# Antibody Fv design against a Ruminococcus helix-turn-helix domain protein

Target sequence: MYTLYSTHTSGKIVTLYIHSFKPKRIPDFALNDNSTVSDRLKFYRISCGLMQKEIAAQIGVDRTTYARWENNVLSAYPLDKLTLLAEIFGCKVTDLLDEYNKFLINGQGSYIRNLQKKKSLTRCRLAELMSVSVGRVKDWESERKRVSMKCYVRLMEINK

Starting Fv, each chain numbered sequentially: VH: EVKLVESGGGLVQPGGSLRLSCATSGFDFSKYRMAWVRQPPGKALEWLAFISPSEFGGTTDYSASVKGRFTISRDNSQSILYLQMNTLRAEDSATYYCARTGRGGLYLDYWGQGTLVTVSA VL: QVLMTQTPLSLPVSLGDQASISCRSSQSLNFFGYVDYLEWYLQKPGQSPKLLIYKASNRASGVPDRFSGSGSGTDFTLKISRVEAEDLGVYYCFQILGDPETFGGGTKLEIK

Structure prediction before any mutation:
Amino acid sequence: MYTLYSTHTSGKIVTLYIHSFKPKRIPDFALNDNSTVSDRLKFYRISCGLMQKEIAAQIGVDRTTYARWENNVLSAYPLDKLTLLAEIFGCKVTDLLDEYNKFLINGQGSYIRNLQKKKSLTRCRLAELMSVSVGRVKDWESERKRVSMKCYVRLMEINK
Amino acid sequence: EVKLVESGGGLVQPGGSLRLSCATSGFDFSKYRMAWVRQPPGKALEWLAFISPSEFGGTTDYSASVKGRFTISRDNSQSILYLQMNTLRAEDSATYYCARTGRGGLYLDYWGQGTLVTVSA
Amino acid sequence: QVLMTQTPLSLPVSLGDQASISCRSSQSLNFFGYVDYLEWYLQKPGQSPKLLIYKASNRASGVPDRFSGSGSGTDFTLKISRVEAEDLGVYYCFQILGDPETFGGGTKLEIK
Repeated sequence: MYTLYSTHTSGKIVTLYIHSFKPKRIPDFALNDNSTVSDRLKFYRISCGLMQKEIAAQIGVDRTTYARWENNVLSAYPLDKLTLLAEIFGCKVTDLLDEYNKFLINGQGSYIRNLQKKKSLTRCRLAELMSVSVGRVKDWESERKRVSMKCYVRLMEINK
Repeated sequence: EVKLVESGGGLVQPGGSLRLSCATSGFDFSKYRMAWVRQPPGKALEWLAFISPSEFGGTTDYSASVKGRFTISRDNSQSILYLQMNTLRAEDSATYYCARTGRGGLYLDYWGQGTLVTVSA
Repeated sequence: QVLMTQTPLSLPVSLGDQASISCRSSQSLNFFGYVDYLEWYLQKPGQSPKLLIYKASNRASGVPDRFSGSGSGTDFTLKISRVEAEDLGVYYCFQILGDPETFGGGTKLEIK
């Protein structure tokens, strides 16, 4: 590791040091609504100035396991580890989630009822637009059945 | 000693603007997620906004009641938190508190004494 | 948004009594069985709020043992084993899982 800086003395300076600054912790990308859990983990880790090995050690996993989490788009993540990571990063656990999983946490049933009210849709009409049974819409409203990712995308398009 | 001191409150006309400041000391400000919370006279607390510890690329989050009108920001070099309040309404009248999140960013462990904002015609 | 309902709105007590304050959320605050994102704050008369409990049951630094938090999911309770004069004020629950974050309406602990 190199350290570089210059010094000045009476009139002329010829001292050059190889200087290693701790770089300012600025991620080279921004998060958006399409960001994955992997993208969010990388963003917050870089923002905190942590190496993958450092974070892995703090949460009790090996570095290669953690590296796979940062590189997977649709992987299942250990949810207990996400709570630990949020604490380390100083963010809400939901800040680490993609928009679909945030939708699930915020209550899909309430979302669907509000969508029906906003768009003046009966349960029957919503079922038609979604190409599902009325029973399926009822199951979503009661949260007896989870809205799939595919159906979530359709709901988002209808709510536009 | 952790200390948070709000300032910038006062009397303002509807549609006006104010900028609140929160001077902080006793901790490494740049490492903490910060919040604004308000309390209308005689009413419950209402969370308004969070700002992440990152100076650059940090995230902000707002309650629906203030989104688009209020802006949370921070100056890590001076250890000051800000709330820019635009398009003020009568219902924005409240005591405004700044607060620090605790270790891990999950809870509000230190609060300032508050600054009063009154919006009236 | 997550509705937080506190009961009772006012709780008159004698010093030394036990007190119990309830908070109910309109949706679960439990993150997949691992953490309940529910906090308790006390606002004493003329003061700013202070943290008492985080993650439903963990006492903040400097909070006496007479305070305890319990519950999970949608139903939470703050208990005070022996009320002291310094415990009087308004208690708020706060959730930080649902978006947006919301406070309960408050419970005023006051002398009979």

All structures and binding effects described here are computed, not measured.

## Trial 1

The VH Arg33Lys/VL Tyr34Lys variant is predicted to greatly underperform the baseline, the best design so far, which remains the starting Fv. Originally, VH Arg33 (CDR-H1) lies against target Lys92 and pairs with Asp95, while VL Tyr34 (CDR-L1) rests on target Leu79 and Asp80. The variant cannot be placed reliably, so the cost of losing the guanidinium group or the ring is unresolved.

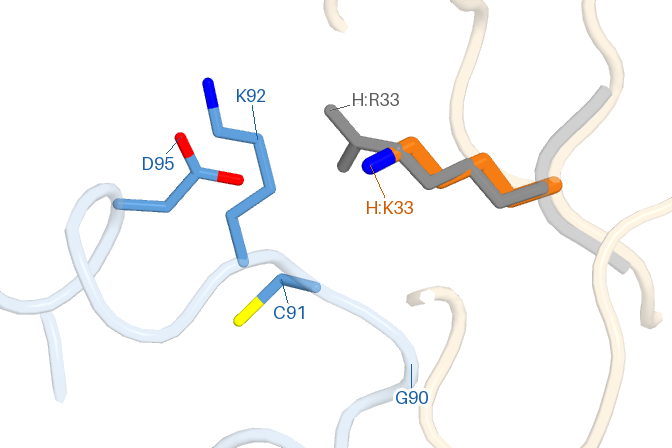
VH Arg33Lys overlaid on the earlier pose, with the old side chain gray, the new one orange, and target Lys92, Asp95 and neighbors blue. Throughout, dashed lines are the polar contacts of just the one model drawn; the discussion ignores those that don't recur across predictions.

## Trial 2

The binder bearing VH Leu106Ile/VL Tyr34Asp/VL Ile96Arg is predicted to engage the target far less tightly than the baseline. In the baseline, VH Leu106 (CDR-H3) contacts target Glu87, and VL Ile96 (CDR-L3) grazes Lys92. No dependable pose emerges, but exchanging the VL Tyr34 ring for a carboxylate could sacrifice packing and repel target Asp80.

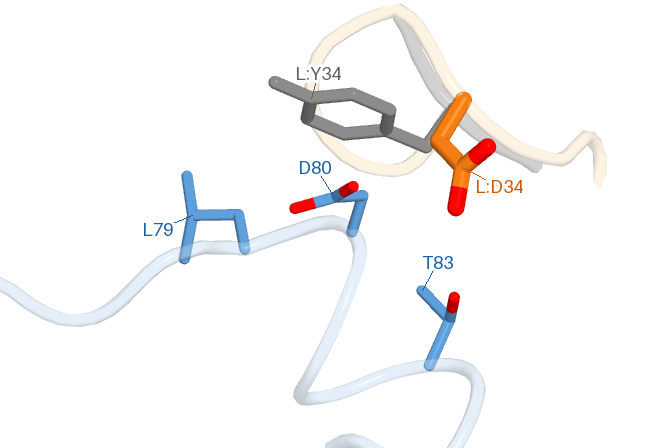
VL Tyr34Asp overlaid on the earlier pose, with target Leu79, Asp80 and Thr83.

## Trial 3

With VH Gly104Arg/VH Asp109Glu/VL Ile96Arg, predicted binding goes up, and this variant becomes the baseline. In CDR-H3, VH Arg104, like the glycine, only brushes the surface around target Glu87, and position 109 stays without lasting contact. VL Arg96 still grazes target Lys92. Nearby, VL Asp99 trades a backbone hydrogen bond to target Asn106 for a salt bridge with Lys92, so the benefit may be indirect.

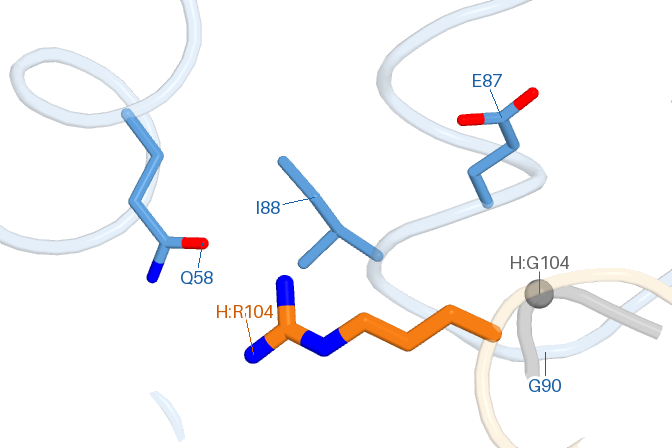
VH Gly104Arg with target Gln58, Glu87, Ile88 and Gly90.

## Trial 4

The VH Glu55Ile/VL Phe32Tyr variant shows better predicted binding and is carried forward. VH Ile55 (CDR-H2) keeps the backbone hydrogen bond to target Ser47 and packs against Ser47 and Cys48 instead of Lys24, a patch that plausibly suits a nonpolar side chain. VL Tyr32 (CDR-L1) retains target Leu79 and Ile105 but leaves Leu104. VL Asp99 also gains a salt bridge to target Lys102 and recovers its Asn106 hydrogen bond.

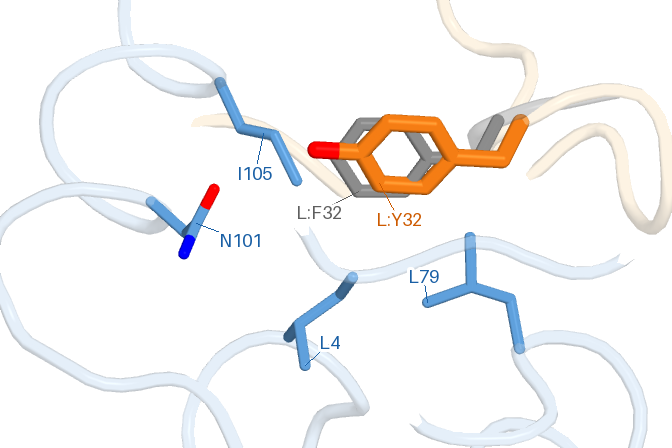
VL Phe32Tyr, with the old binder overlaid on the new pose, near target Leu79, Asn101 and Ile105.

## Trial 5

In predicted binding, VL Tyr32Phe/VL Tyr37Phe falls far short of the baseline. Both CDR-L1 rings keep their partners, and VL Phe37 adds target Thr83 to its Val93 contact. However, VL Phe31 and Val35 lose Thr83, and VL Asp99 loses its bridge to target Lys102. One or both hydroxyls may help position the loop.

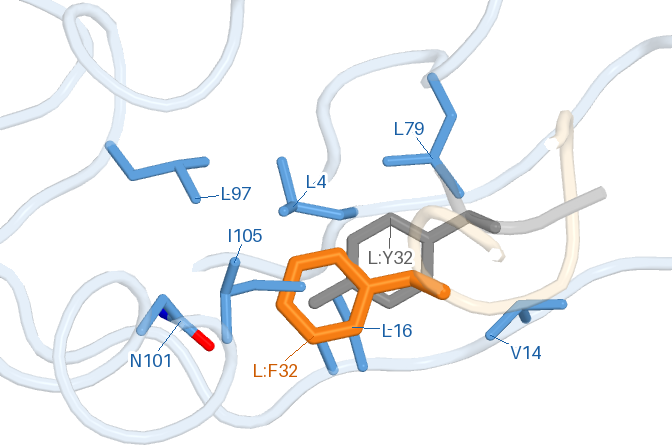
VL Tyr32Phe with target Leu79, Leu97, Asn101, Ile105 and neighbors.

## Trial 6

The binder bearing VH Arg33Ile/VL Tyr32Asn is expected to bind much less tightly than the baseline. Its pose is too uncertain to interpret. Isoleucine cannot reproduce the VH Arg33 salt bridge to target Asp95, and small, polar asparagine probably covers target Leu79 and Ile105 poorly.

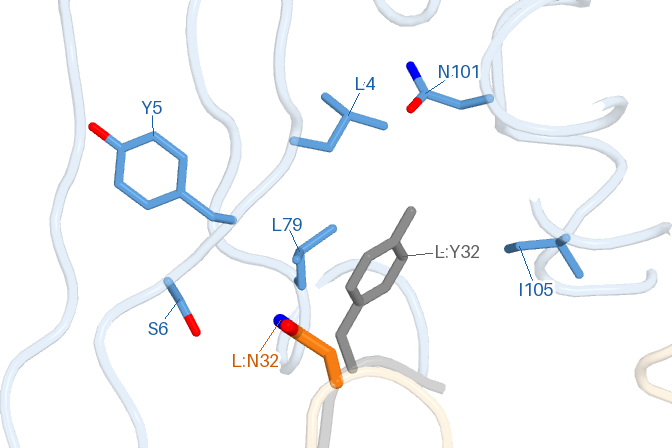
VL Tyr32Asn overlaid on the earlier pose, with target Leu79, Asn101, Ile105 and neighbors.

## Trial 7

With VH Ile55Phe/VL Tyr32Trp, computed binding goes down. VH Phe55 preserves the contacts with target Ser47 and Cys48, while VL Trp32 keeps Leu79 and Ile105 and adds Asn101. The contacts do not explain the decline, although the extra bulk may fit less well.

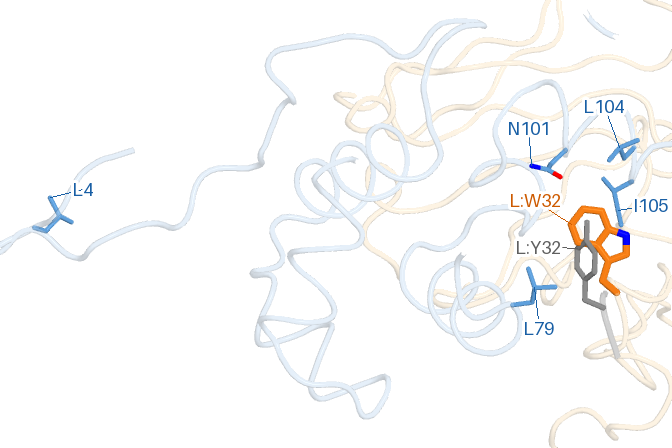
VL Tyr32Trp with target Leu4, Leu79, Asn101, Leu104 and Ile105.

## Trial 8

The VH Leu108Phe/VL Gly98Ile variant shows better modelled binding and becomes the baseline. VH position 108 (CDR-H3) has no persistent target contact with either residue. VL Ile98 (CDR-L3) packs against target Asn106, which glycine only skimmed. This added surface, or an indirect effect of VH Phe108, may outweigh the losses: VH Ile55 packing on target Cys48, and hydrogen bonds from VH Arg104 to Gln58 and from VL Gln27 to the Ile105 backbone.

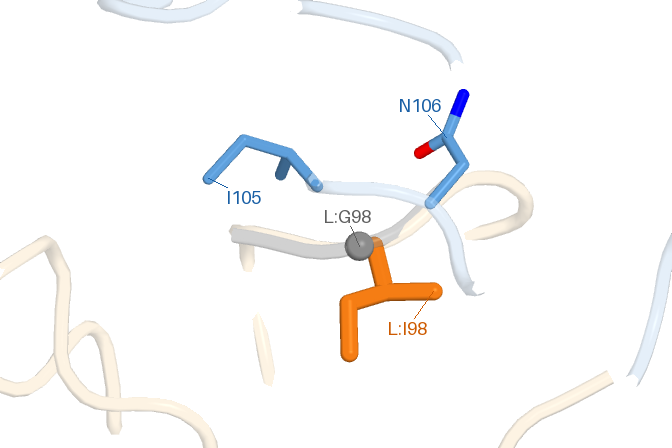
VL Gly98Ile with target Ile105 and Asn106.

## Trial 9

Predicted binding of the VL Tyr34His/VL Arg96Gln variant roughly parallels the baseline, which is retained. VL His34 rests on target Leu79 and Asp80 as tyrosine does, suggesting that another flat ring can serve. VL Gln96, like arginine, makes only marginal contact with target Lys92.

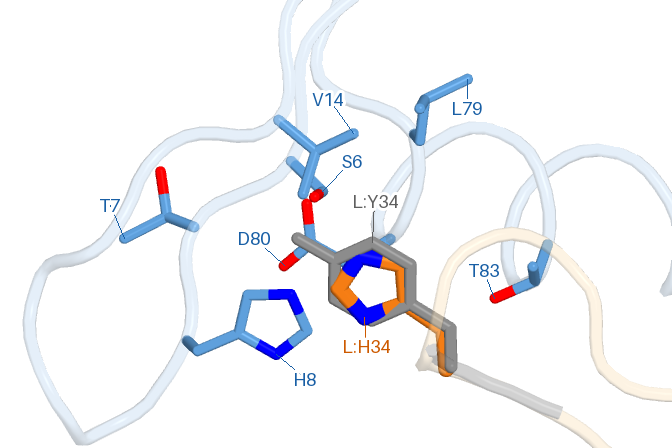
VL Tyr34His with target Leu79, Asp80, Thr83 and neighbors.

## Trial 10

The binder bearing VH Arg104Phe/VL Tyr34Arg is predicted to engage the target less tightly than the baseline. VH Phe104 lies against target Glu87 as arginine does, but without a complementary charge. VL Arg34 keeps target Asp80 yet loses Leu79, perhaps because a flexible, charged chain covers leucine less well than a ring.

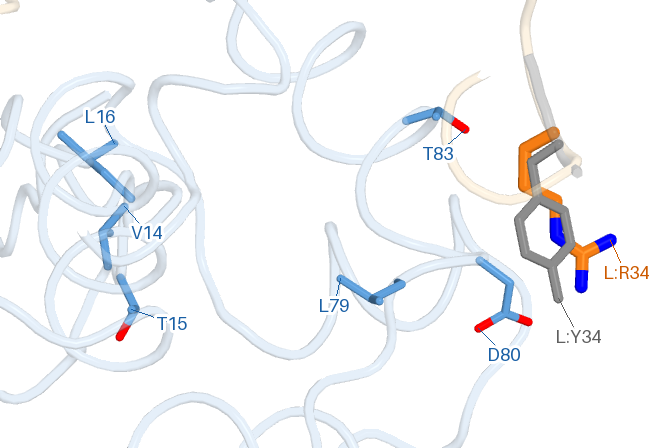
VL Tyr34Arg with target Leu79, Asp80, Thr83 and neighbors.

## Trial 11

With VL Tyr34Asn/VL Leu97Met, predicted binding drops sharply. No reliable pose shows whether VL Met97 (CDR-L3) preserves the leucine's contact with target Ile105. Asparagine again removes the ring over target Leu79 and Asp80, though either replacement could be responsible.

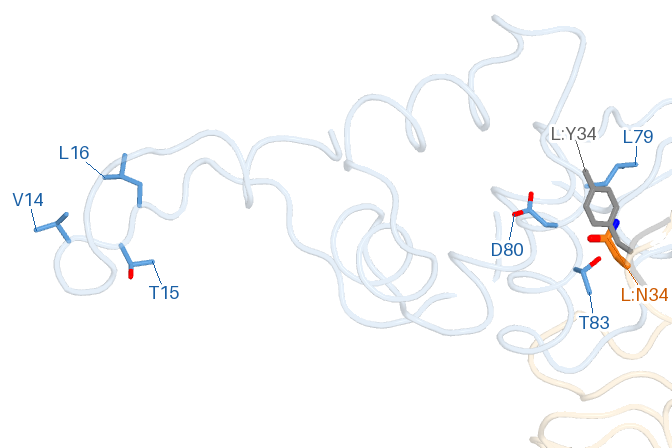
VL Tyr34Asn with target Leu79, Asp80, Thr83 and neighbors.

## Trial 12

The VH Phe56Trp/VL Tyr37His variant shows much poorer predicted binding. VH Phe56 (CDR-H2) sits against target Tyr44, Ser47, Cys48 and Phe89; the larger tryptophan gains Phe43 but leaves Ser47 and Cys48. VL His37 scarcely reaches target Val93. As in trial 5, VL Phe31 and Val35 lose target Thr83, suggesting that VL Tyr37 supports their placement.

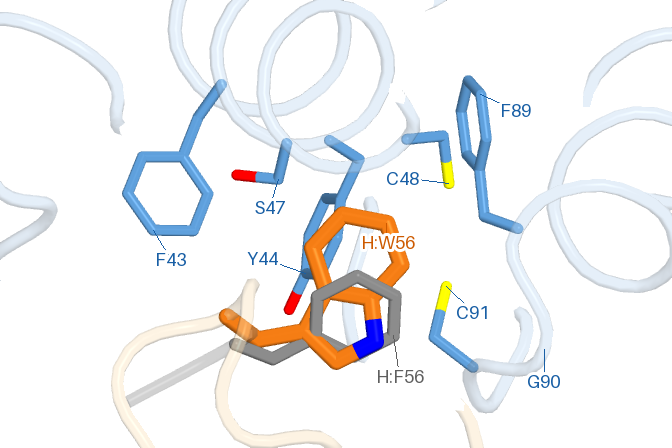
VH Phe56Trp with target Phe43, Tyr44, Ser47, Cys48 and Phe89.

## Trial 13

The VH Phe56Asn/VL Arg96Asp variant underperforms the baseline in predicted binding. VH Asn56 holds no lasting target contact, and VH Ile55 loses its backbone hydrogen bond to target Ser47. VL Asp96 stays peripheral to target Lys92 despite their opposite charges. Lost aromatic packing is the likelier cause.

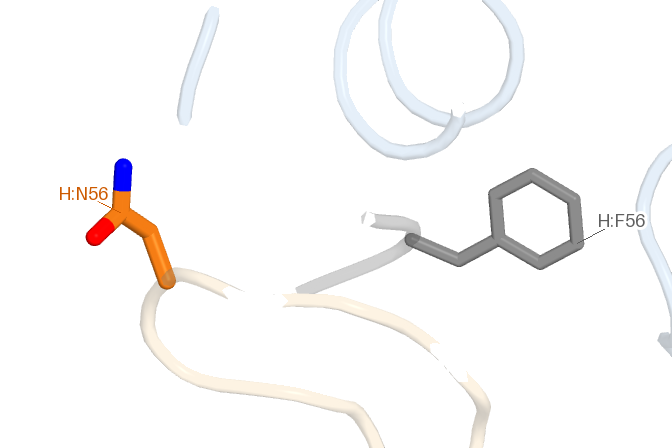
VH Phe56Asn, with the old binder overlaid on the new pose and no target residue near enough to draw.

## Trial 14

The binder bearing VL Tyr32His/VL Asp99Glu is expected to engage the target far less tightly than the baseline. VL His32 keeps target Leu79 and Ile105 and adds a hydrogen bond to the Ile105 backbone. VL Asp99 (CDR-L3) bridges target Lys92 and Lys102 and both packs against and hydrogen-bonds to Asn106, whereas glutamate retains only Lys92. The longer side chain probably misplaces the carboxylate.

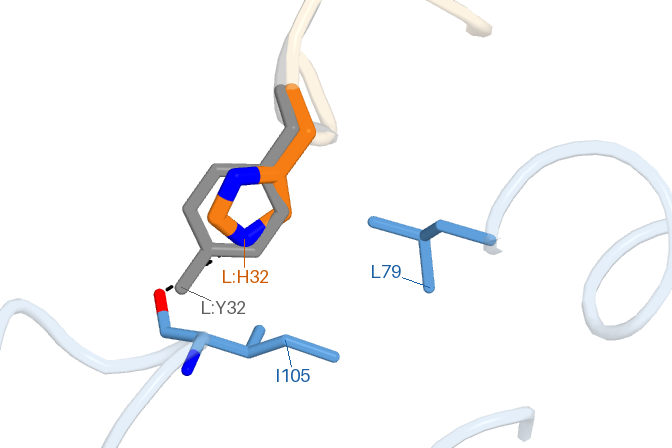
VL Tyr32His, with the old binder overlaid on the new pose, near target Leu79 and Ile105.

## Trial 15

With VL Tyr32Ile/VL Tyr34Arg/VL Asp99Glu, computed binding falls steeply. VL Ile32 loses target Ile105, and VL Arg34 and Phe31 lose Leu79. VL Glu99 reaches target Lys92 and Lys102 this time, but again loses Asn106 and approaches the like-charged Asp95. VH Ile55 also loses its hydrogen bond to target Ser47. New contacts, from VH Asp61 to target Lys92 and from VL Phe31 to Leu82, apparently do not compensate.

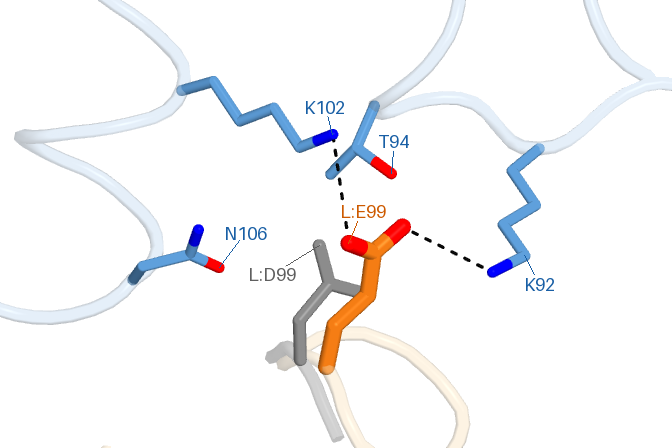
VL Asp99Glu with target Lys92, Thr94, Lys102 and Asn106.

## Final design and target preferences

The best design comes from trial 8, with a confidently modelled interface and far better predicted binding than the start. It carries VH Glu55Ile/Gly104Arg/Leu108Phe/Asp109Glu and VL Phe32Tyr/Ile96Arg/Gly98Ile.

Final sequence: VH: EVKLVESGGGLVQPGGSLRLSCATSGFDFSKYRMAWVRQPPGKALEWLAFISPSIFGGTTDYSASVKGRFTISRDNSQSILYLQMNTLRAEDSATYYCARTGRRGLYFEYWGQGTLVTVSA VL: QVLMTQTPLSLPVSLGDQASISCRSSQSLNFYGYVDYLEWYLQKPGQSPKLLIYKASNRASGVPDRFSGSGSGTDFTLKISRVEAEDLGVYYCFQRLIDPETFGGGTKLEIK

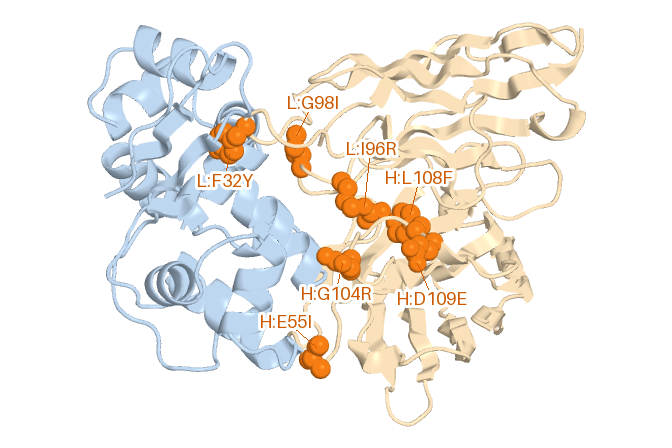
The final complex, with the target pale blue, the binder pale orange and side chains that differ from the start as orange spheres.

Because every trial combines replacements, individual preferences are inferences. The predictions favor aromatic and nonpolar cover over the helical target residues Leu79, Thr83, Val93 and Ile105. This comes from VL Phe31, Val35 and Leu97, tyrosines at VL 32 and 37, and tyrosine or histidine at VL 34. VL Ile98 extends the packing to target Asn106, and VH Phe56, beside VH Ile55, suits the patch around target Tyr44 and Phe89.

They also favor complementary charges: VL Asp99 between target Lys92 and Lys102, VL Glu101 at Lys92, and VL Lys55 and VH Arg104 at Glu87. VH Arg33 and Leu106 pack against target Lys92, while VL 96 appears peripheral.

The models disfavor designs that remove the ring at VL 32 or 34, replace VL Tyr37 or VH Arg33, enlarge or shrink VH Phe56, or lengthen VL Asp99 to glutamate.